# Editing a minibinder against an acyl-CoA thioesterase

The surface this binder covers is a largely hydrophobic stretch of helices, strands and loops, bordered by lysines and an arginine. It belongs to an acyl-CoA thioesterase from Candidatus Bathyarchaeota.

Target sequence: MEVLSVKIEVKVRSYDFDPLGVTHFLSYFRFVSEAFEELMEAAVRRKAMPKPGVRPKAIEVFSVSLPITKAECRYLASTRFGEILEVKPELEDVQPSHLTIKYNIYRKSNGQLVAEAHTRHAAVDKS

Starting binder, 83 residues: MALDPAEFSKEEIDEMIDMVDAMEENVPDDPEIREEAKELKARLKNVRRNGSPRQLRRVFSRLFIAIVVLLLRMLQREDERRQ

The two are predicted to dock like this:
Amino acid sequence: MEVLSVKIEVKVRSYDFDPLGVTHFLSYFRFVSEAFEELMEAAVRRKAMPKPGVRPKAIEVFSVSLPITKAECRYLASTRFGEILEVKPELEDVQPSHLTIKYNIYRKSNGQLVAEAHTRHAAVDKS
Amino acid sequence: MALDPAEFSKEEIDEMIDMVDAMEENVPDDPEIREEAKELKARLKNVRRNGSPRQLRRVFSRLFIAIVVLLLRMLQREDERRQ
């Protein structure tokens, strides 16, 4: 599947550290969750704006209507406070009832691939 | 409020219909995506007219998946063309 040209920048924050001063492994799931939300906002802005410059309120319900049902991350290099990460999503599997997005995560300063992640988003059958 | 699932009002459905209208305007040369957008809009209008509040909540997440999938396909198609 071809890599989307959309990229999302995520800053490593003070609350992302573990006791050794590097990014905690769990924080990468925050990074991809934020990247998914920004991807959806970019998609709406580019393809589904009913009025120019007016953000549809319906977009705010995407995260509660399409929950992540699986997430995984492979860690390739550590990152530190203050680094900017570029998250590049790929559409990996698109089905009527779920989708899977792969995220390649790079250190912006040198282009190094630091992590690879996947999220699966599926419909919940509840009210 | 740790778990307050979003309630989908008729106003939100109307806004989604408007979003799908905008999507249709952005896919003039892709008949498959255009047909999917027309079907999605018809389903949204039918739910808007005929759904009870309980029915709206029960089926709405699947309609959202359809919207999201269509949006991502359109974005992917545009990115492929720009290469």

The binder's helix 3 lays F64, I65, V68, L71 and L72 across a patch that includes target M40, F62, L66 and L99, while helix 1 follows the target from K47 to A58. All structures and binding changes here are computed by a model, not measured. Each step edits the binder and is compared with the template, the best design so far.

## Step 1: N26->H

What does histidine do at this helix 1 position?

Result: Binding is predicted to stay about the same. The asparagine's hydrogen bond to the backbone of target K47 disappears, but histidine still rests against that residue, so the bond seems dispensable. The template keeps N26.

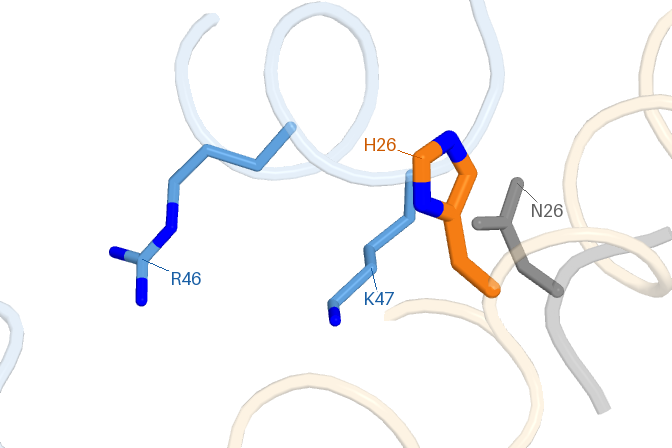
N26->H beside target R46 and K47, with the old side chain gray, the new one orange and target residues blue. Here and below, any dashes link polar atoms that lie close in one sampled model; the discussion ignores those that don't recur across predictions.

## Step 2: S61->N and E80->R

How do these helix 3 edits fare?

Result: The pair is predicted to be tolerated, without gain. The binder shifts, with asparagine keeping serine's hydrogen bond to the target V124 backbone and also touching A123. Position 80 makes no lasting contact with either charge. Neither edit is kept.

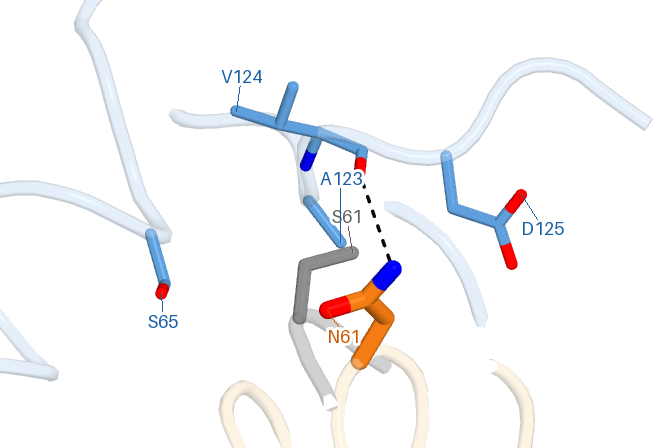
S61->N with target S65, A123, V124 and D125.

## Step 3: S61->Y

What about an aromatic ring at the same position?

Result: Predicted binding hardly changes. Tyrosine lies against target S65 and A123 to D125, and extends the hydrogen bonding to the backbones of D125 and K126. More contact need not mean a better design, and S61 stays.

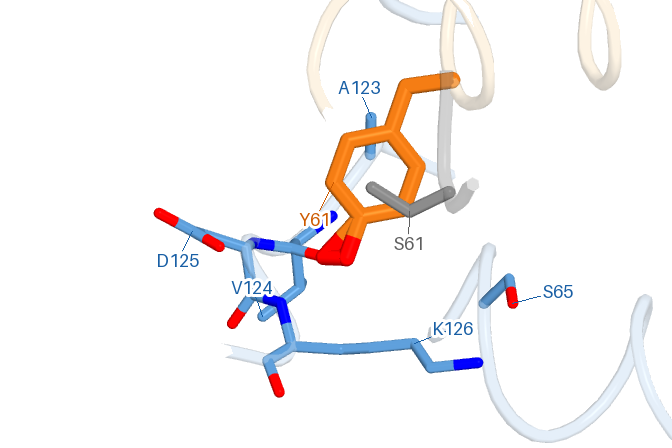
S61->Y with target S65 and A123 to K126.

## Step 4: M74->D and Q76->I

What follows from adding an acid and a branched hydrophobe to helix 3?

Result: The variant is predicted to bind worse and is dropped. In the template, M74 leans on target K47 and Q76 on target L4. The variant cannot be placed reliably, so its contacts cannot tell us which edit is responsible.

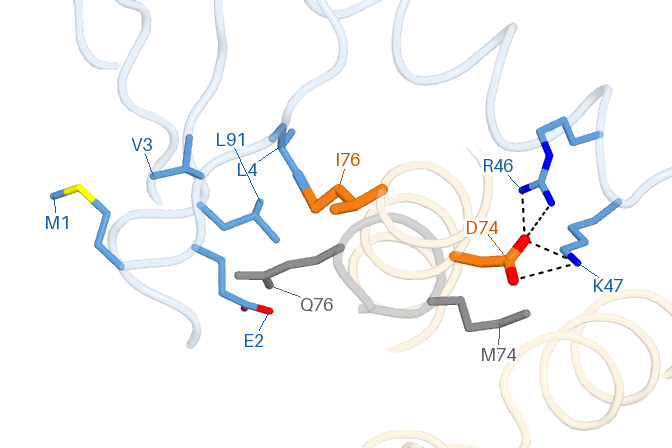
Q76->I and M74->D near target L4, R46, K47 and L91.

## Step 5: E15->Q and E80->D

What happens when helix 1 loses a charge and an acid in helix 3 is shortened?

Result: The effect is predicted to be neutral. E15 lies against target P56 and K57 and hydrogen-bonds to the backbone of K57 and A58; glutamine holds none of this steadily. Position 80 remains unengaged. Binder R57 gains contact with target K126, perhaps compensating. The template stands.

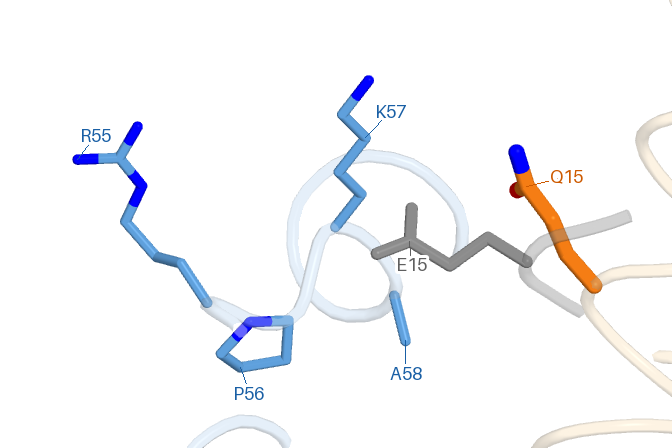
E15->Q beside target R55 to A58.

## Step 6: R62->K and R82->L

Does replacing these helix 3 arginines matter?

Result: The variant is predicted to bind about as well. Either base at 62 only grazes the target near A123. Leucine at 82 removes a positive charge close to target R46 but finds no partner of its own. Both arginines stay.

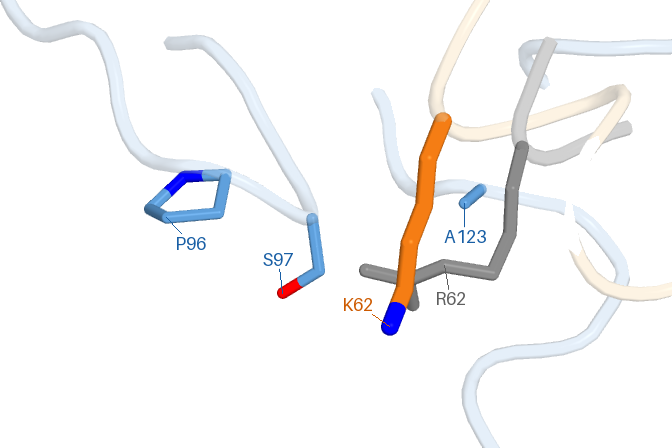
R62->K near target P96, S97 and A123.

## Step 7: M23->F

How does phenylalanine compare with methionine here in helix 1?

Result: This edit is predicted to impair binding and is discarded. M23 sits against target A48 and forms a backbone-to-backbone hydrogen bond with K47. The variant has no dependable placement; a rigid ring may fit poorly where the chains come so close.

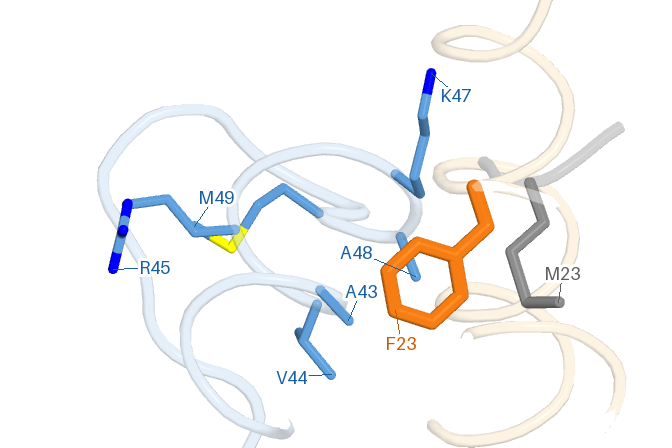
M23->F, overlaid on the earlier pose, with target A43 to M49.

## Step 8: F60->Y and L75->E

What comes of making these helix 3 positions more polar?

Result: Together they are predicted to improve binding, and both enter the template. L75 touches target V6, A43 and R46; glutamate keeps the A43 contact and forms salt bridges with R46 and K47. Y60 reaches target K126, where phenylalanine had no regular partner. Binder D79 loses its bridge to R46, while R82 no longer crowds that charge. An acid plausibly suits this basic rim, though the credit belongs to the pair.

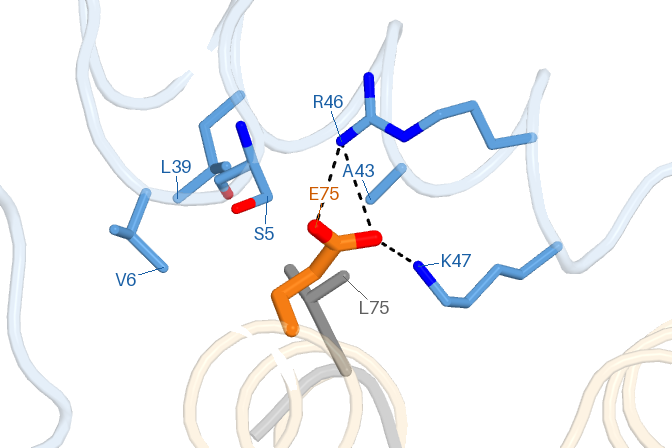
L75->E among target V6, A43, R46 and K47.

## Step 9: R58->L and R62->Y

Can uncharged residues stand in for these helix 3 arginines?

Result: The pair is predicted to be severely damaging and is rejected. R58 only brushes target D125, and R62 rests on target P96. Such light contacts do not explain the loss, and the variant yields no trustworthy arrangement to inspect.

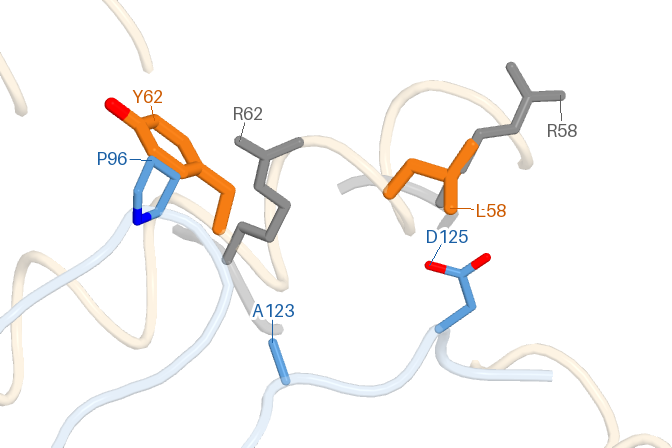
R62->Y and R58->L, overlaid on the earlier pose, near target P96, A123 and D125.

## Step 10: E12->D and M16->L

How much do conservative swaps in helix 1 change?

Result: The variant is predicted to bind far better and becomes the template. Aspartate gives up E12's salt bridge to target K126, and L16 just skims target A58, where methionine had no stable contact. The binder repositions, bringing its F64 onto target V61 and its I65 onto target S65 and D125. The gain may come from that movement, since the edited residues' own contacts do not account for it.

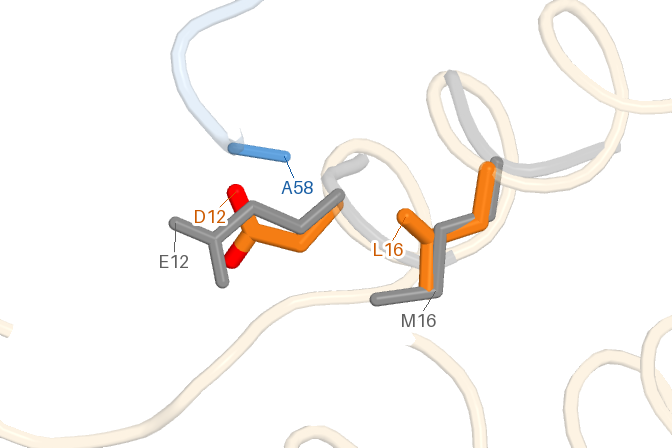
E12->D and M16->L near target A58, with the old binder overlaid on the new pose.

## Step 11: A22->G and L71->S

What is the effect of smaller side chains in helices 1 and 3?

Result: Binding is predicted to suffer badly, so neither edit is kept. A22 touches target A48, and L71 nestles among target A43, V44, K47 and A48. The variant's position is uncertain. Both edits remove nonpolar surface from the same spot, and glycine may also loosen the helix.

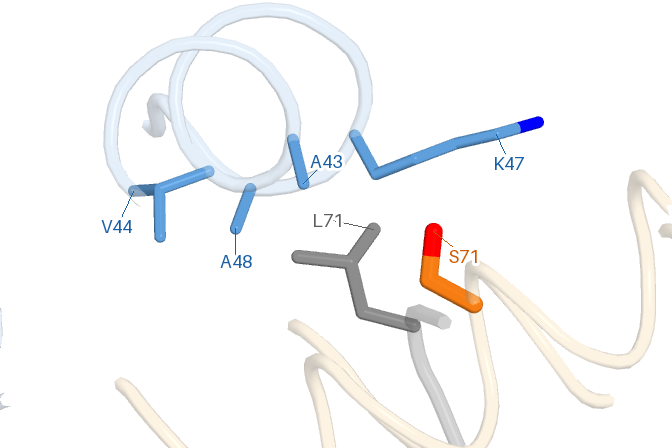
L71->S with target A43, V44, K47 and A48.

## Step 12: M74->G and E78->N

How does the design respond to these edits late in helix 3?

Result: It is predicted to bind much worse, and the template stands. Glycine loses M74's contact with target K47. Asparagine forfeits E78's salt bridges to target R46 and K47, merely grazing V3, and the binder shifts. A weaker hold on the basic rim is a likely cause, though the edits cannot be separated.

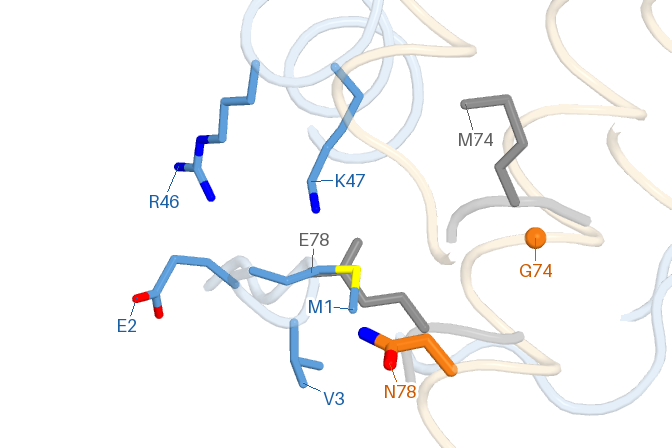
E78->N and M74->G near target V3, R46 and K47.

## Step 13: E15->R

What does reversing this helix 1 charge do?

Result: Arginine is predicted to impair binding sharply and is not adopted. E15 sits against target P56 and K57, while the variant finds no convincing placement. Glutamine loses the glutamate's contacts harmlessly in step 5, albeit on an earlier template, so the trouble may be a long positive side chain beside target K57.

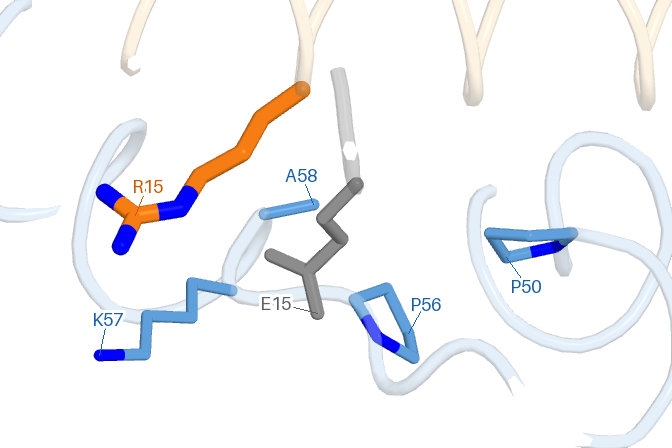
E15->R with target P50, P56, K57 and A58.

## Step 14: F64->K and R82->Y

What if helix 3 trades a ring for a base, and a base for a ring?

Result: The combination is predicted to be highly damaging and is dropped. F64 presses into target A58, V61, F62 and S65, whereas lysine hardly reaches that patch. Tyrosine loses R82's contacts with target M1 and V3. The binder moves, and its E15 loses its backbone hydrogen bonds. A charge in place of the interface ring is the likelier cause, but that edit is not tested alone.

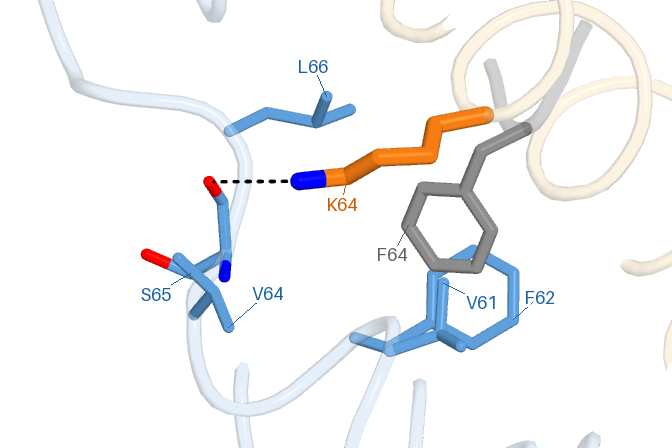
F64->K near target V61, F62, S65 and L66, with the old binder overlaid on the new pose.

## Step 15: E75->R and E78->Y

How do arginine and tyrosine fare in place of these helix 3 glutamates?

Result: The variant is predicted to bind far worse and is set aside. Both glutamates form salt bridges with target R46 and K47. No reliable complex emerges, but removing both acids and adding a base could well turn attraction into repulsion.

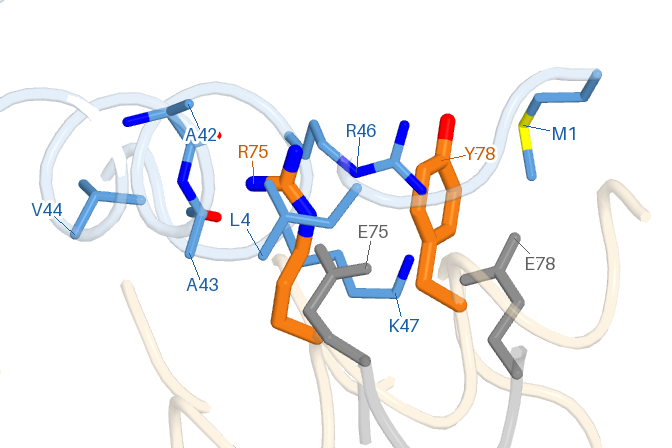
E75->R and E78->Y, overlaid on the earlier pose, near target A43, R46 and K47.

## Step 16: I65->L

Does moving a side chain's branch point matter in mid helix 3?

Result: Leucine is predicted to be advantageous and joins the template. Isoleucine touches target S65, A123 and D125. As the binder shifts, leucine keeps A123 and reaches target L66, S97, H98 and L99. Branching farther from the backbone probably lets it fit this more hydrophobic pocket.

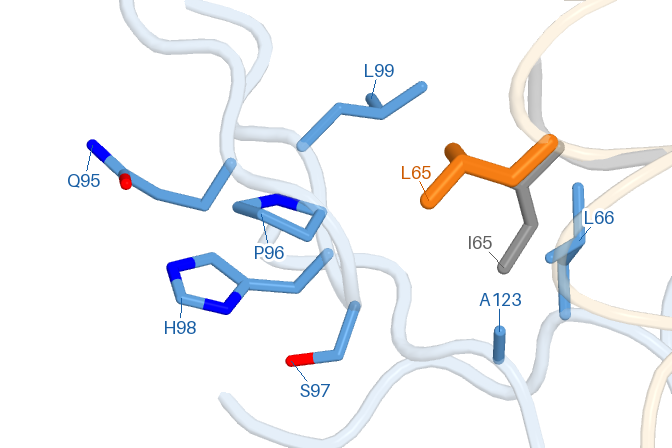
I65->L with target L66, S97 to L99 and A123, with the old binder overlaid on the new pose.

## Step 17: L3->Y and E75->Y

What do tyrosines bring to the N-terminal loop and helix 3?

Result: They are predicted to impair binding and are not kept. Y3 loses leucine's contacts with target K57 and V61. Y75 spreads over target V3, L39, A42, A43 and K47 but gives up the salt bridge to K47. Either loss could outweigh the added packing.

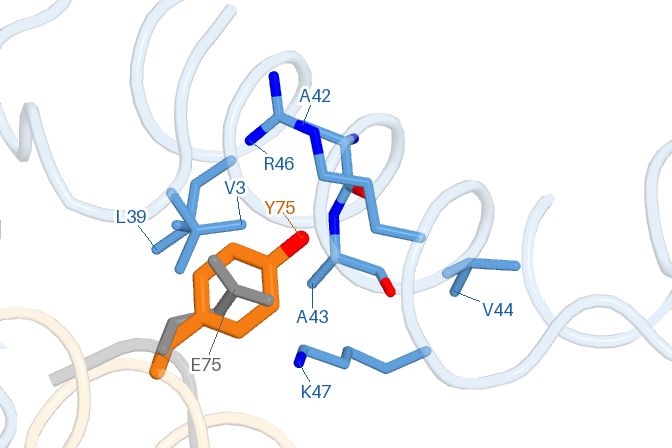
E75->Y among target V3, L39, A42, A43 and K47.

## What this target wants from a binder

The best design carries E12->D, M16->L, F60->Y, I65->L and L75->E. It is predicted to bind far better than the start, with a confidently modelled interface.

Final binder: MALDPAEFSKEDIDELIDMVDAMEENVPDDPEIREEAKELKARLKNVRRNGSPRQLRRVYSRLFLAIVVLLLRMEQREDERRQ

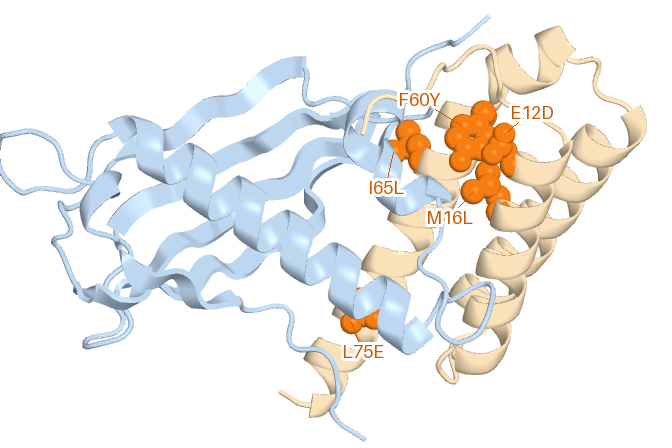
The final complex, with the target pale blue, the binder pale orange and the changed side chains as orange spheres.

The predictions favor a nonpolar face on binder helix 3: an aromatic at 64 against target F62, leucine at 65 toward target L66 and L99, and leucine at 71 against target A43 and V44. Binder V68 and L72 complete this face but are never varied. At the rim, the predictions favor glutamates at binder 75 and 78 facing target R46 and K47, with M74 alongside. In helix 1 they favor methionine at 23 and the D12 and L16 pair, with D12 ending up in a salt bridge to target K57. Binder positions 26, 61 and 80 accept the substitutions tried.

They argue against arginine at binder 15 and phenylalanine at 23. From paired edits only, they also discourage shrinking or charging the nonpolar face, removing the rim glutamates, and replacing R58 and R62 together with uncharged residues.